Replacements in a minibinder against a 2Fe-2S cluster binding protein

The target was a gammaproteobacterial protein containing a 2Fe-2S iron-sulfur cluster binding domain. Its site consisted mostly of loops, including one rich in cysteine and glycine and another that carried several hydrophobic side chains and led into an acidic helix.

Target sequence: MPEGASARFIGKGTTVNEEFVVRLARSGTAVTVPAGGSILYSLLTAGIEVPYACGVGICGACEQSVLSGTPEHRDFVLSEEEQAAGRVLICCAGSRTPELELDL

Starting binder, a helical protein of 91 residues: SREMFRRIRRLGRILRRIFWRFAEDGSRRNRRRLIEELKEKVRRNPEDVDLLLRILRDLYERLREIGNRRFEEFVRDMIREIEELKRELSQ

The predicted pose of the binder on its target:
């Protein structure tokens, strides 16, 4: 078990996600994110090209738009305004809903 | 606390900019510039140094876990430089 993964910053999400589905609105593809899994890695594993750099929710390179569903934010860099506008860092975010629709 | 959240968010915005710029240009010269920028932020707000180091150490561990050596090495260098700055500020 990665020890760094158990540590949390104040202001980060508090739950490990259960399995959920990510739907890509533009392509019509659906990808399953396993429990505790990463949206980013699930998309990459499915052969879907997405931008990323740090992979830990700090640099913002993995930012995407949520069209439906409710993400579980786990970064400390997006503002409330950015989150309300539907922005999400897919390298670290989960989902509070069984499905999350991304503008991909 | 609310004060702790505000400090974490402020440091988060500073680090987001630095890491974004590192993602765009990982050259030695740019890494040096970015670390000096972070050190200047610490000099302006030395009360944040311990919180910054806690954040950086957590980022280091997460980067090690996922195997992102490029960012891991950058954060390791940042920690060293900020630890040295902290010692200087304590004299």
């Amino acid at each position: 078990m990665p020890e760094g993964a158990s540590a949390r910053f104040i202001g980060k999400g508090t739950t490990v996600n259960e399995e959920f589905v990510v739907r890509l609105a533009r392509s019509g593809t659906a990808v399953t994110v396993p429990a505790g899994g990463s949206i980013l890695y699930s998309l990459l594993t499915a052969g879907i090209e997405v931008p990323y750099a740090c992979g830990v929710g700090i640099c913002g390179a993995c930012e995407q738009s949520v069209l439906s569903g409710t993400p579980e934010h786990r970064d400390f860099v997006l503002s409330e305004e950015e989150q309300a506008a539907g922005r999400v860092l897919i390298c670290c975010a989960g989902s509070r809903t069984p499905e999350l629709e991304l503008d991909l | 606390s609310r004060e702790m959240f505000r400090r974490i968010r402020r440091l988060g915005r500073i680090l987001r900019r630095i890491f974004w710029r590192f993602a765009e240009d990982g050259s030695r010269r740019n890494r040096r510039r970015l670390i000096e920028e972070l050190k200047e932020k610490v000099r302006r707000n030395p009360e944040d140094v311990d919180l910054l180091l806690r954040i950086l150490r957590d980022l280091y561990e997460r980067l090690r876990e996922i195997g992102n050596r490029r960012f891991e090495e950058f954060v390791r260098d940042m920690i060293r430089e900020i630890e040295e700055l902290k010692r200087e500020l304590s004299q």

All structures and binding outcomes here were computed, not measured. Each design was compared with the baseline, the best binder up to that point, and its replacements were carried forward only where stated.

1. G12P replaced a glycine in binder helix 2 that grazed target Ile58, Phe76 and Val77. Predicted binding was greatly reduced. The proline rested on target Phe76, but the binder shifted, losing its Ile8 contact with that ring and its Arg9 hydrogen bond to the target Leu78 backbone. This arrangement apparently could not accommodate the rigid proline without disturbing its neighbours.

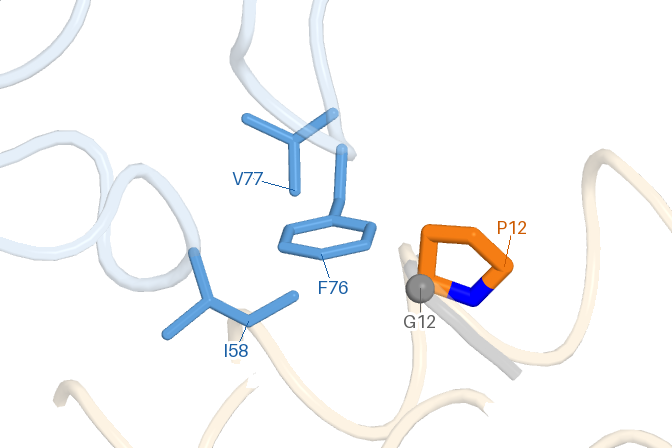
G12P beside target Ile58, Phe76 and Val77, with the old residue gray, the new one orange and the target blue. Only one of the repeated predictions is pictured each time, with dashes for its possible hydrogen bonds; the description keeps to bonds found in a majority of the models.

2. R16G removed a helix 2 side chain that formed salt bridges with target Glu63 and Glu82 and leaned on Val77. Predicted binding was essentially unchanged. Glycine only brushed target Ile58, while the binder moved to bring its Phe5 against target Ser79 and Glu80. Contacts gained in the move may have offset the lost bridges.

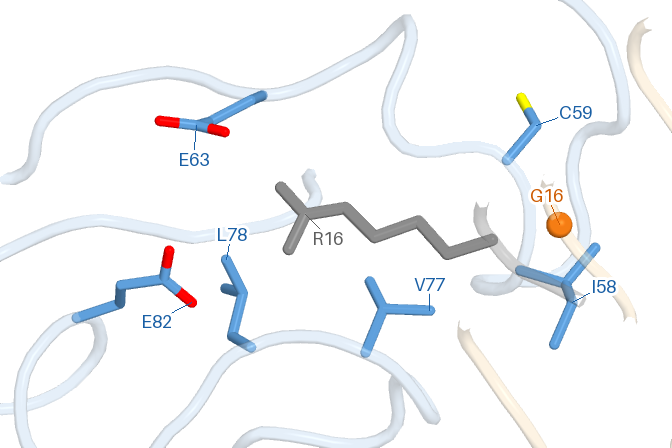
R16G with target Ile58, Glu63, Val77 and Glu82.

3. E65D shortened a helix 4 glutamate that lightly touched target Pro2. The design underperformed in silico. Aspartate made no lasting contact, and binder Ile55 parted from target Phe9. Aspartate's lower helix propensity may have contributed.

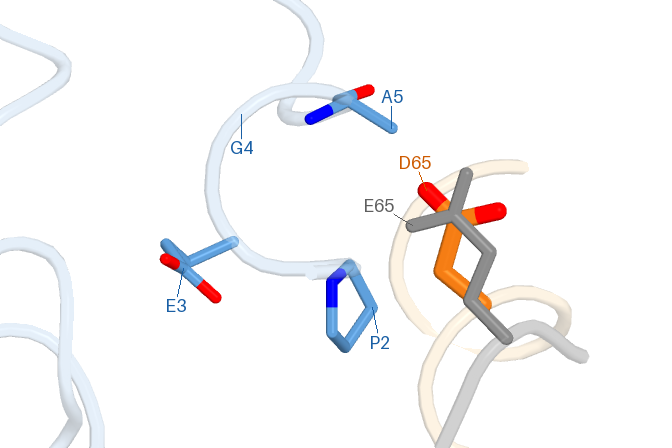
E65D near target Pro2, Glu3, Gly4 and Ala5.

4. I55L reshaped a helix 4 side chain lying against target Phe9 and Phe76. This left predicted binding about level. Leucine kept only the Phe76 contact, and binder Leu15 also reached that ring. Either aliphatic shape seemed adequate here.

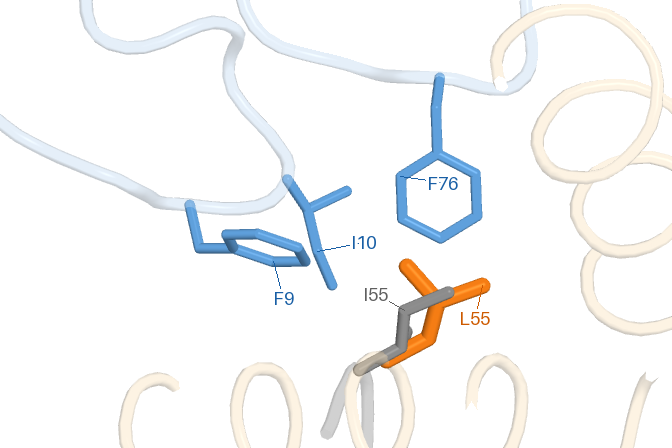
I55L with target Phe9, Ile10 and Phe76.

5. R16K put lysine in place of the arginine bridging to target Glu63 and Glu82. The design roughly matched the baseline in silico. Lysine lay along target Cys59 and Val77 without either bridge, and a shift paired binder Arg2 with target Glu80. As with glycine, the original bridges appeared exchangeable for other contacts.

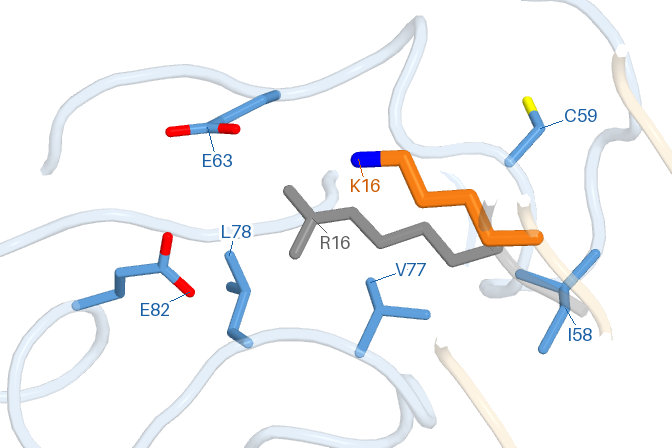
R16K with target Cys59, Glu63, Val77 and Glu82.

6. I8A trimmed a binder loop residue resting on target Phe76, while A23R enlarged a helix 2 residue that skimmed target Ala53. Together they sharply reduced predicted binding. Ala8 had no stable partner, Arg23 met target Ala53 and Ala61, and binder Trp20 left target Gly60. Lost hydrophobic cover or crowding by arginine could have been responsible, but the two were not separated.

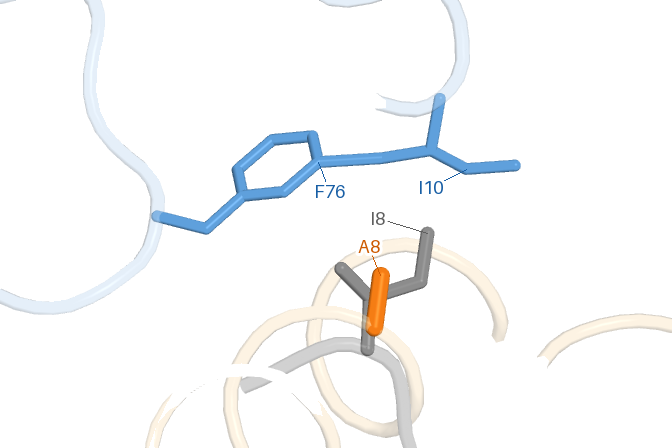
I8A beside target Ile10 and Phe76.

7. I8Y and G12Q enlarged both the isoleucine on target Phe76 and the glycine just within reach of target Ile58, Phe76 and Val77. This design underperformed badly in silico. Tyrosine scarcely reached Phe76, whereas glutamine contacted it and hydrogen-bonded to its backbone. The binder shifted, breaking its Arg9 bond to target Leu78 and its Arg16 bridge to target Glu63, perhaps because of the combined bulk.

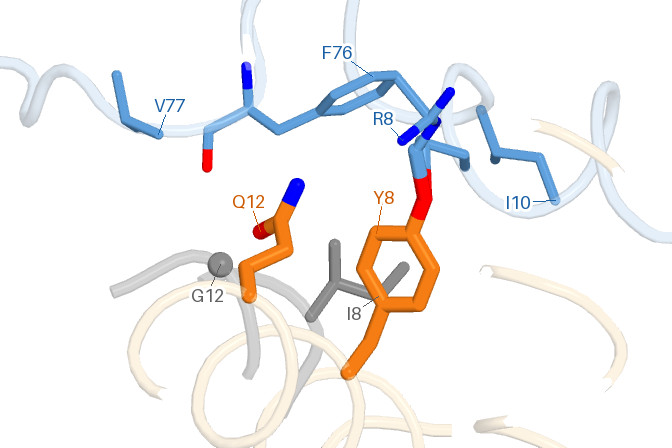
I8Y and G12Q with target Arg8, Ile10, Phe76 and Val77.

8. R62Y exchanged a helix 4 arginine lying across target Val56 for an aromatic residue. Predicted binding was reduced. Tyrosine touched the same valine, so the contacts offered no clear explanation.

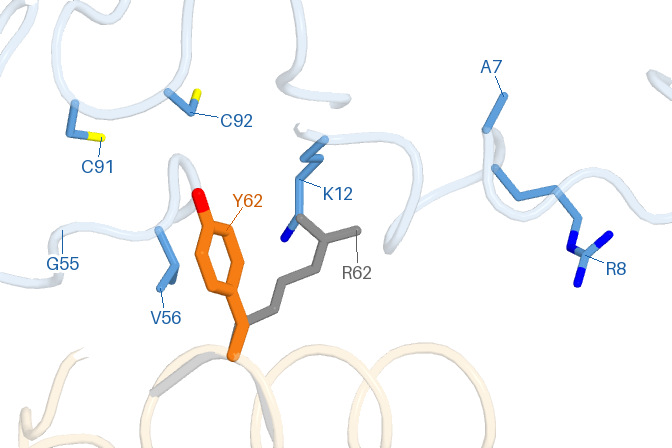
R62Y near target Lys12, Gly55, Val56 and Cys92.

9. I8F put a phenyl ring where the loop isoleucine met target Phe76. A large drop in predicted binding followed. The new ring touched target Phe9 and Phe76, and binder Arg62 also reached Phe76, but binder Ile55 lost Phe9. The position may have depended on isoleucine's shape more than on hydrophobicity alone.

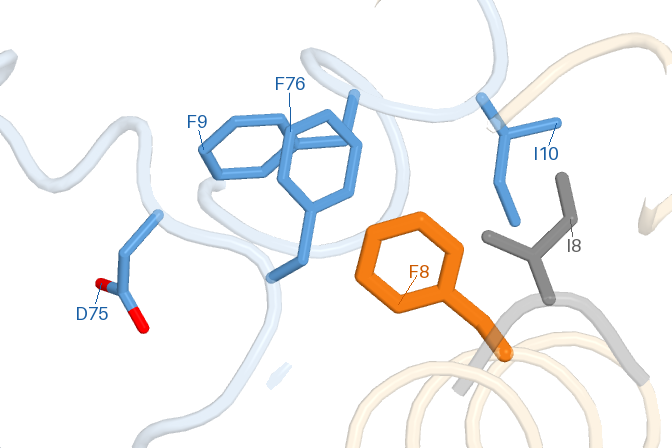
I8F with target Phe9, Ile10, Asp75 and Phe76.

10. F5E changed a helix 1 residue with no persistent target contact, and D58E lengthened a helix 4 aspartate that grazed target Phe9. Predicted binding hardly moved. Glu5 formed a salt bridge with target Arg8, and Glu58 lay against target Phe9 and Phe76. Losses elsewhere, including the bridge from binder Arg16 to target Glu82, may have cancelled these gains.

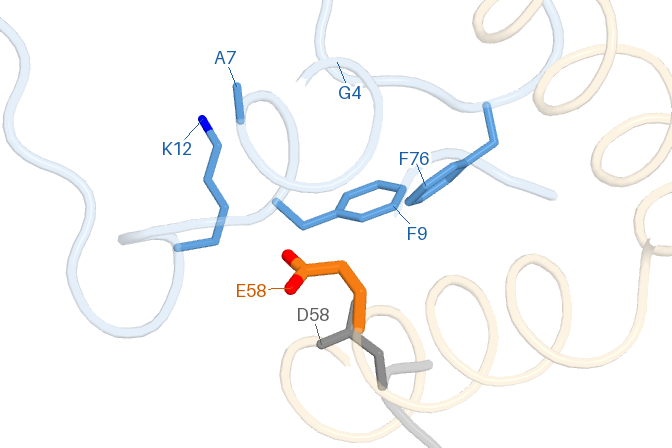
D58E, made alongside F5E, with target Phe9, Lys12 and Phe76.

11. F5Q placed a neutral amide at the same unengaged helix 1 position. In silico, it underperformed the baseline. Glutamine found no steady partner either, while binder Ile8 lost target Phe76 and binder Ile55 lost target Phe9. The effect was presumably indirect.

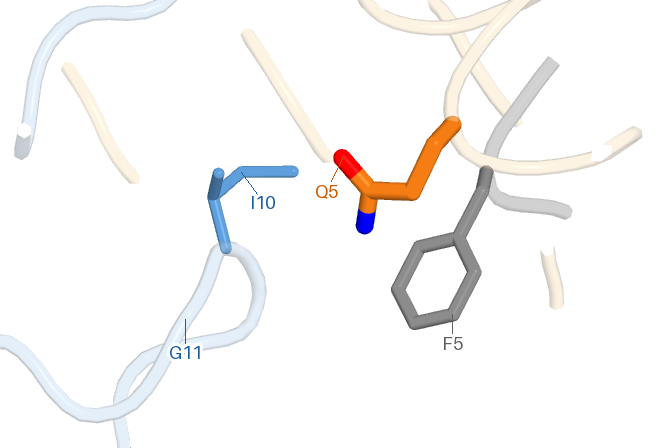
F5Q near target Ile10 and Gly11.

12. D58E alone added a methylene to the aspartate that brushed target Phe9. Predicted binding improved, and this design became the baseline. Glutamate reached target Phe76, and the binder resettled with its Phe5 on target Ser79 and Glu80 and its Arg9 bonded to the target Asp75 backbone. Binder Ile8 left Phe76, and binder Arg16 gave up both salt bridges. The extra reach probably favored this seating, and comparison with design 10 suggested that F5E had masked the benefit.

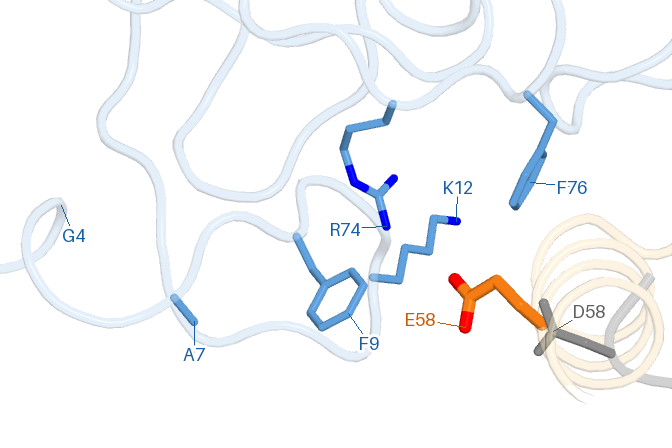
D58E with target Phe9, Lys12, Arg74 and Phe76.

13. L15W enlarged the helix 2 leucine on target Ile58, and N68M replaced a loop asparagine hydrogen-bonded to the target Cys54 backbone. Against the new baseline, predicted binding fell steeply. Tryptophan made only glancing contact with Ile58, and methionine touched Cys54 without the hydrogen bond. A poorly fitting ring, the loss of a polar partner for the backbone, or both could account for this.

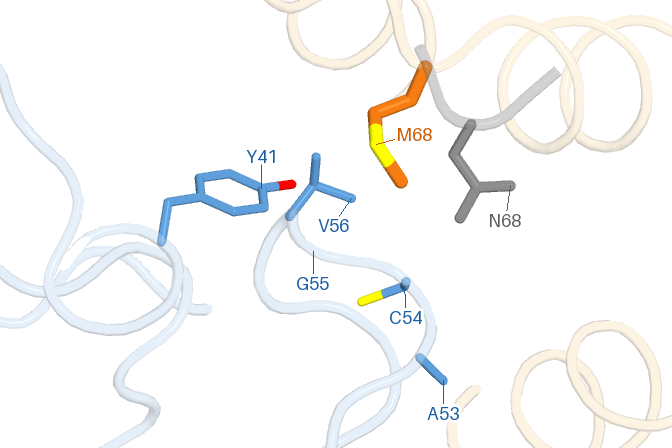
N68M near target Ala53, Cys54, Gly55 and Val56.

14. L63Y altered the helix 4 leucine against target Val56, while N68L removed the amide bonded to target Cys54. The pair underperformed by a wide margin in silico. Tyrosine stayed on Val56, but leucine hardly reached Cys54, and binder Ile66 lost target Gly55 and Val56. This again hinted that the asparagine mattered, although it was never replaced alone.

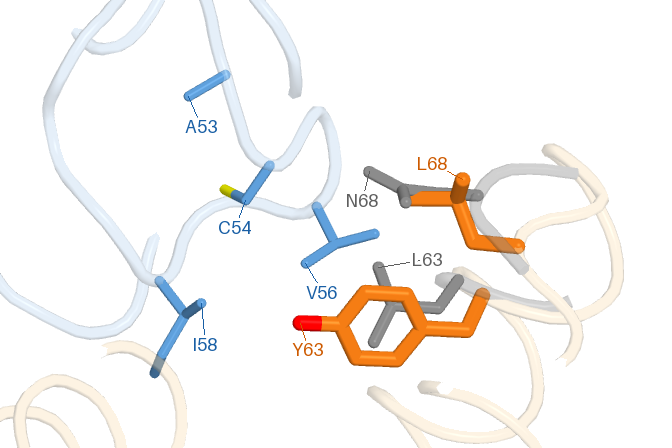
L63Y and N68L with target Ala53, Cys54, Val56 and Ile58.

15. R16I replaced an arginine that, in this baseline, stretched over target Ile58, Cys59 and Val77. Predicted binding was strongly reduced. Isoleucine retained Cys59 and Val77 but missed Ile58. Since glycine and lysine had been tolerated in the starting binder, the cost may have come from beta-branching or from greater reliance on arginine in the new seating.

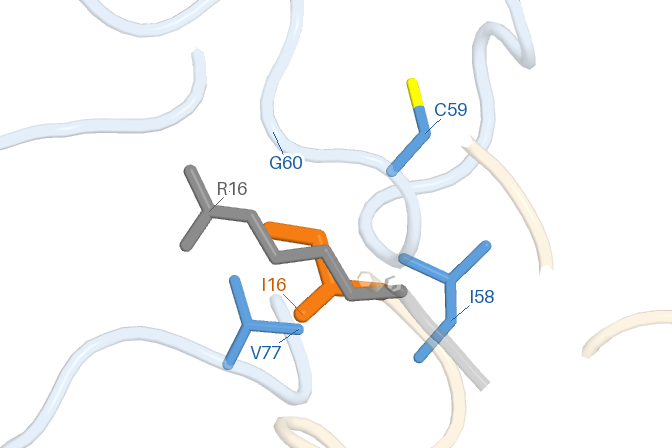
R16I with target Ile58, Cys59, Gly60 and Val77.

16. G12P revisited the glycine skimming target Ile58, Phe76 and Val77, and L59V shortened a helix 4 leucine touching target Val56, Ile58 and Phe76. The design outperformed the baseline in silico, and both replacements were carried forward. Pro12 now sat on target Val77, while Val59 kept Ile58 and Phe76. The binder shifted, surrendering its Phe5 contacts with target Ser79 and Glu80, but its Arg16, Phe19 and Trp20 regained target Glu63, Cys59 and Gly60, respectively. Valine, the inherited Glu58 or both may have allowed a seating that suited proline, unlike in design 1; neither new replacement could be credited alone.

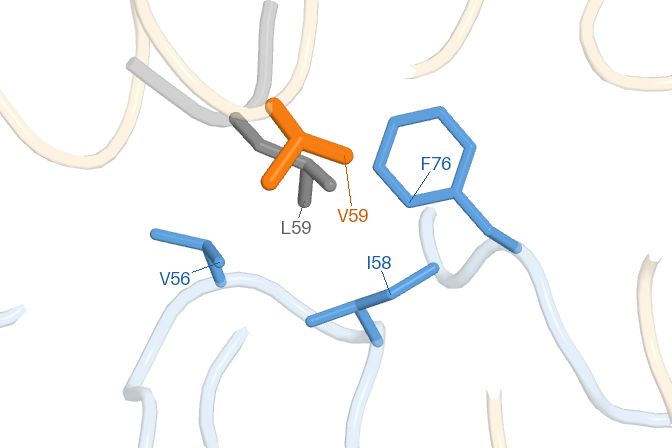
L59V with target Val56, Ile58 and Phe76.

17. F19I removed a helix 2 ring covering target Ile58 and Cys59, and E58Y replaced the glutamate against target Phe76. Predicted binding was much reduced. The complex could not be modelled reliably, so neither new contacts nor a specific cause could be assigned.

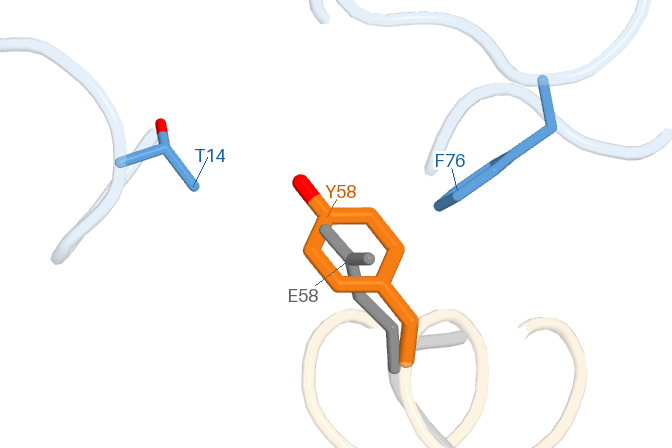
E58Y laid onto the baseline's pose, near target Thr14 and Phe76.

18. R9H replaced a helix 2 arginine that hydrogen-bonded to the target Val77 backbone and touched Ser79. Predicted binding was effectively unchanged, and the baseline stayed. Histidine held no regular contact, but binder Arg16 gained a salt bridge to target Glu82, which may have compensated.

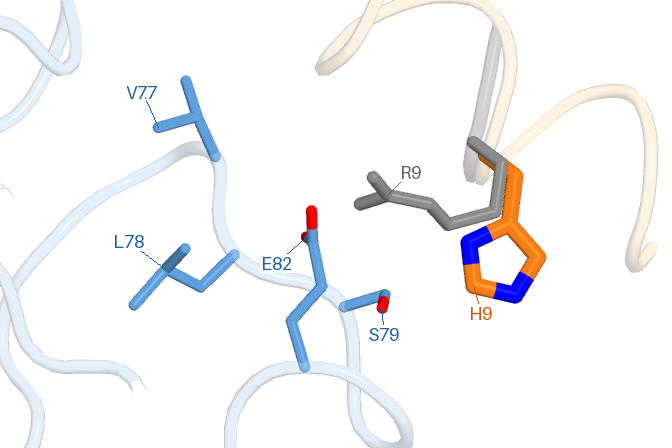
R9H with target Val77, Leu78, Ser79 and Glu82.

The best binder overall was design 16, carrying G12P, D58E and L59V. It far outperformed the starting binder in silico, and its interface was predicted with confidence.

Final sequence: SREMFRRIRRLPRILRRIFWRFAEDGSRRNRRRLIEELKEKVRRNPEDVDLLLRILREVYERLREIGNRRFEEFVRDMIREIEELKRELSQ

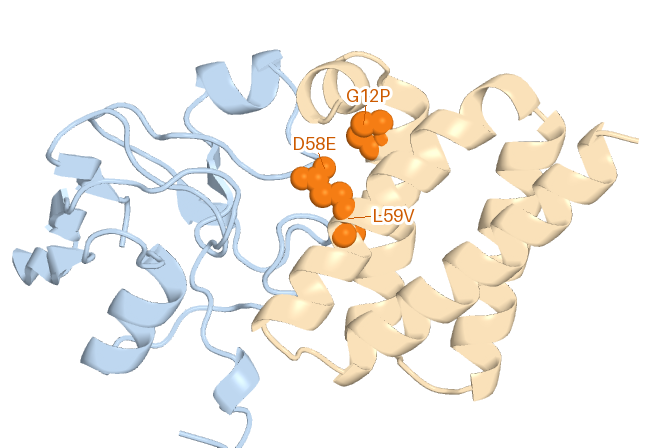
The final complex, with the target pale blue, the binder pale orange and the side chains changed by G12P, D58E and L59V as orange spheres.

The predictions favored closely fitted, largely hydrophobic cover over two target loops. Target Phe76 was surrounded by binder Phe5, Ile55, Glu58, Val59 and Arg62, with binder Arg2 and Arg6 also touching it and bonding to the target Asp75 backbone. Along target Ala53 to Ala61, the binder supplied aliphatic Leu15, Leu63 and Ile66, aromatic Phe19, Trp20 and Phe71, and hydrogen bonds to the backbone from Arg62 and Asn68.

Within the binder, glutamate at position 58 was the only isolated gain, and proline at 12 was favored only alongside Glu58 and Val59. Leucine at 55, histidine at 9, and lysine or glycine at 16 were tolerated where tried. The predictions argued against phenylalanine at 8, glutamine at 5, isoleucine at 16, tyrosine at 62 and aspartate at 65. Less certainly, because the replacements came in pairs, they favored keeping Phe19 and the Asn68 amide and avoiding larger side chains at 15, 23 and 63.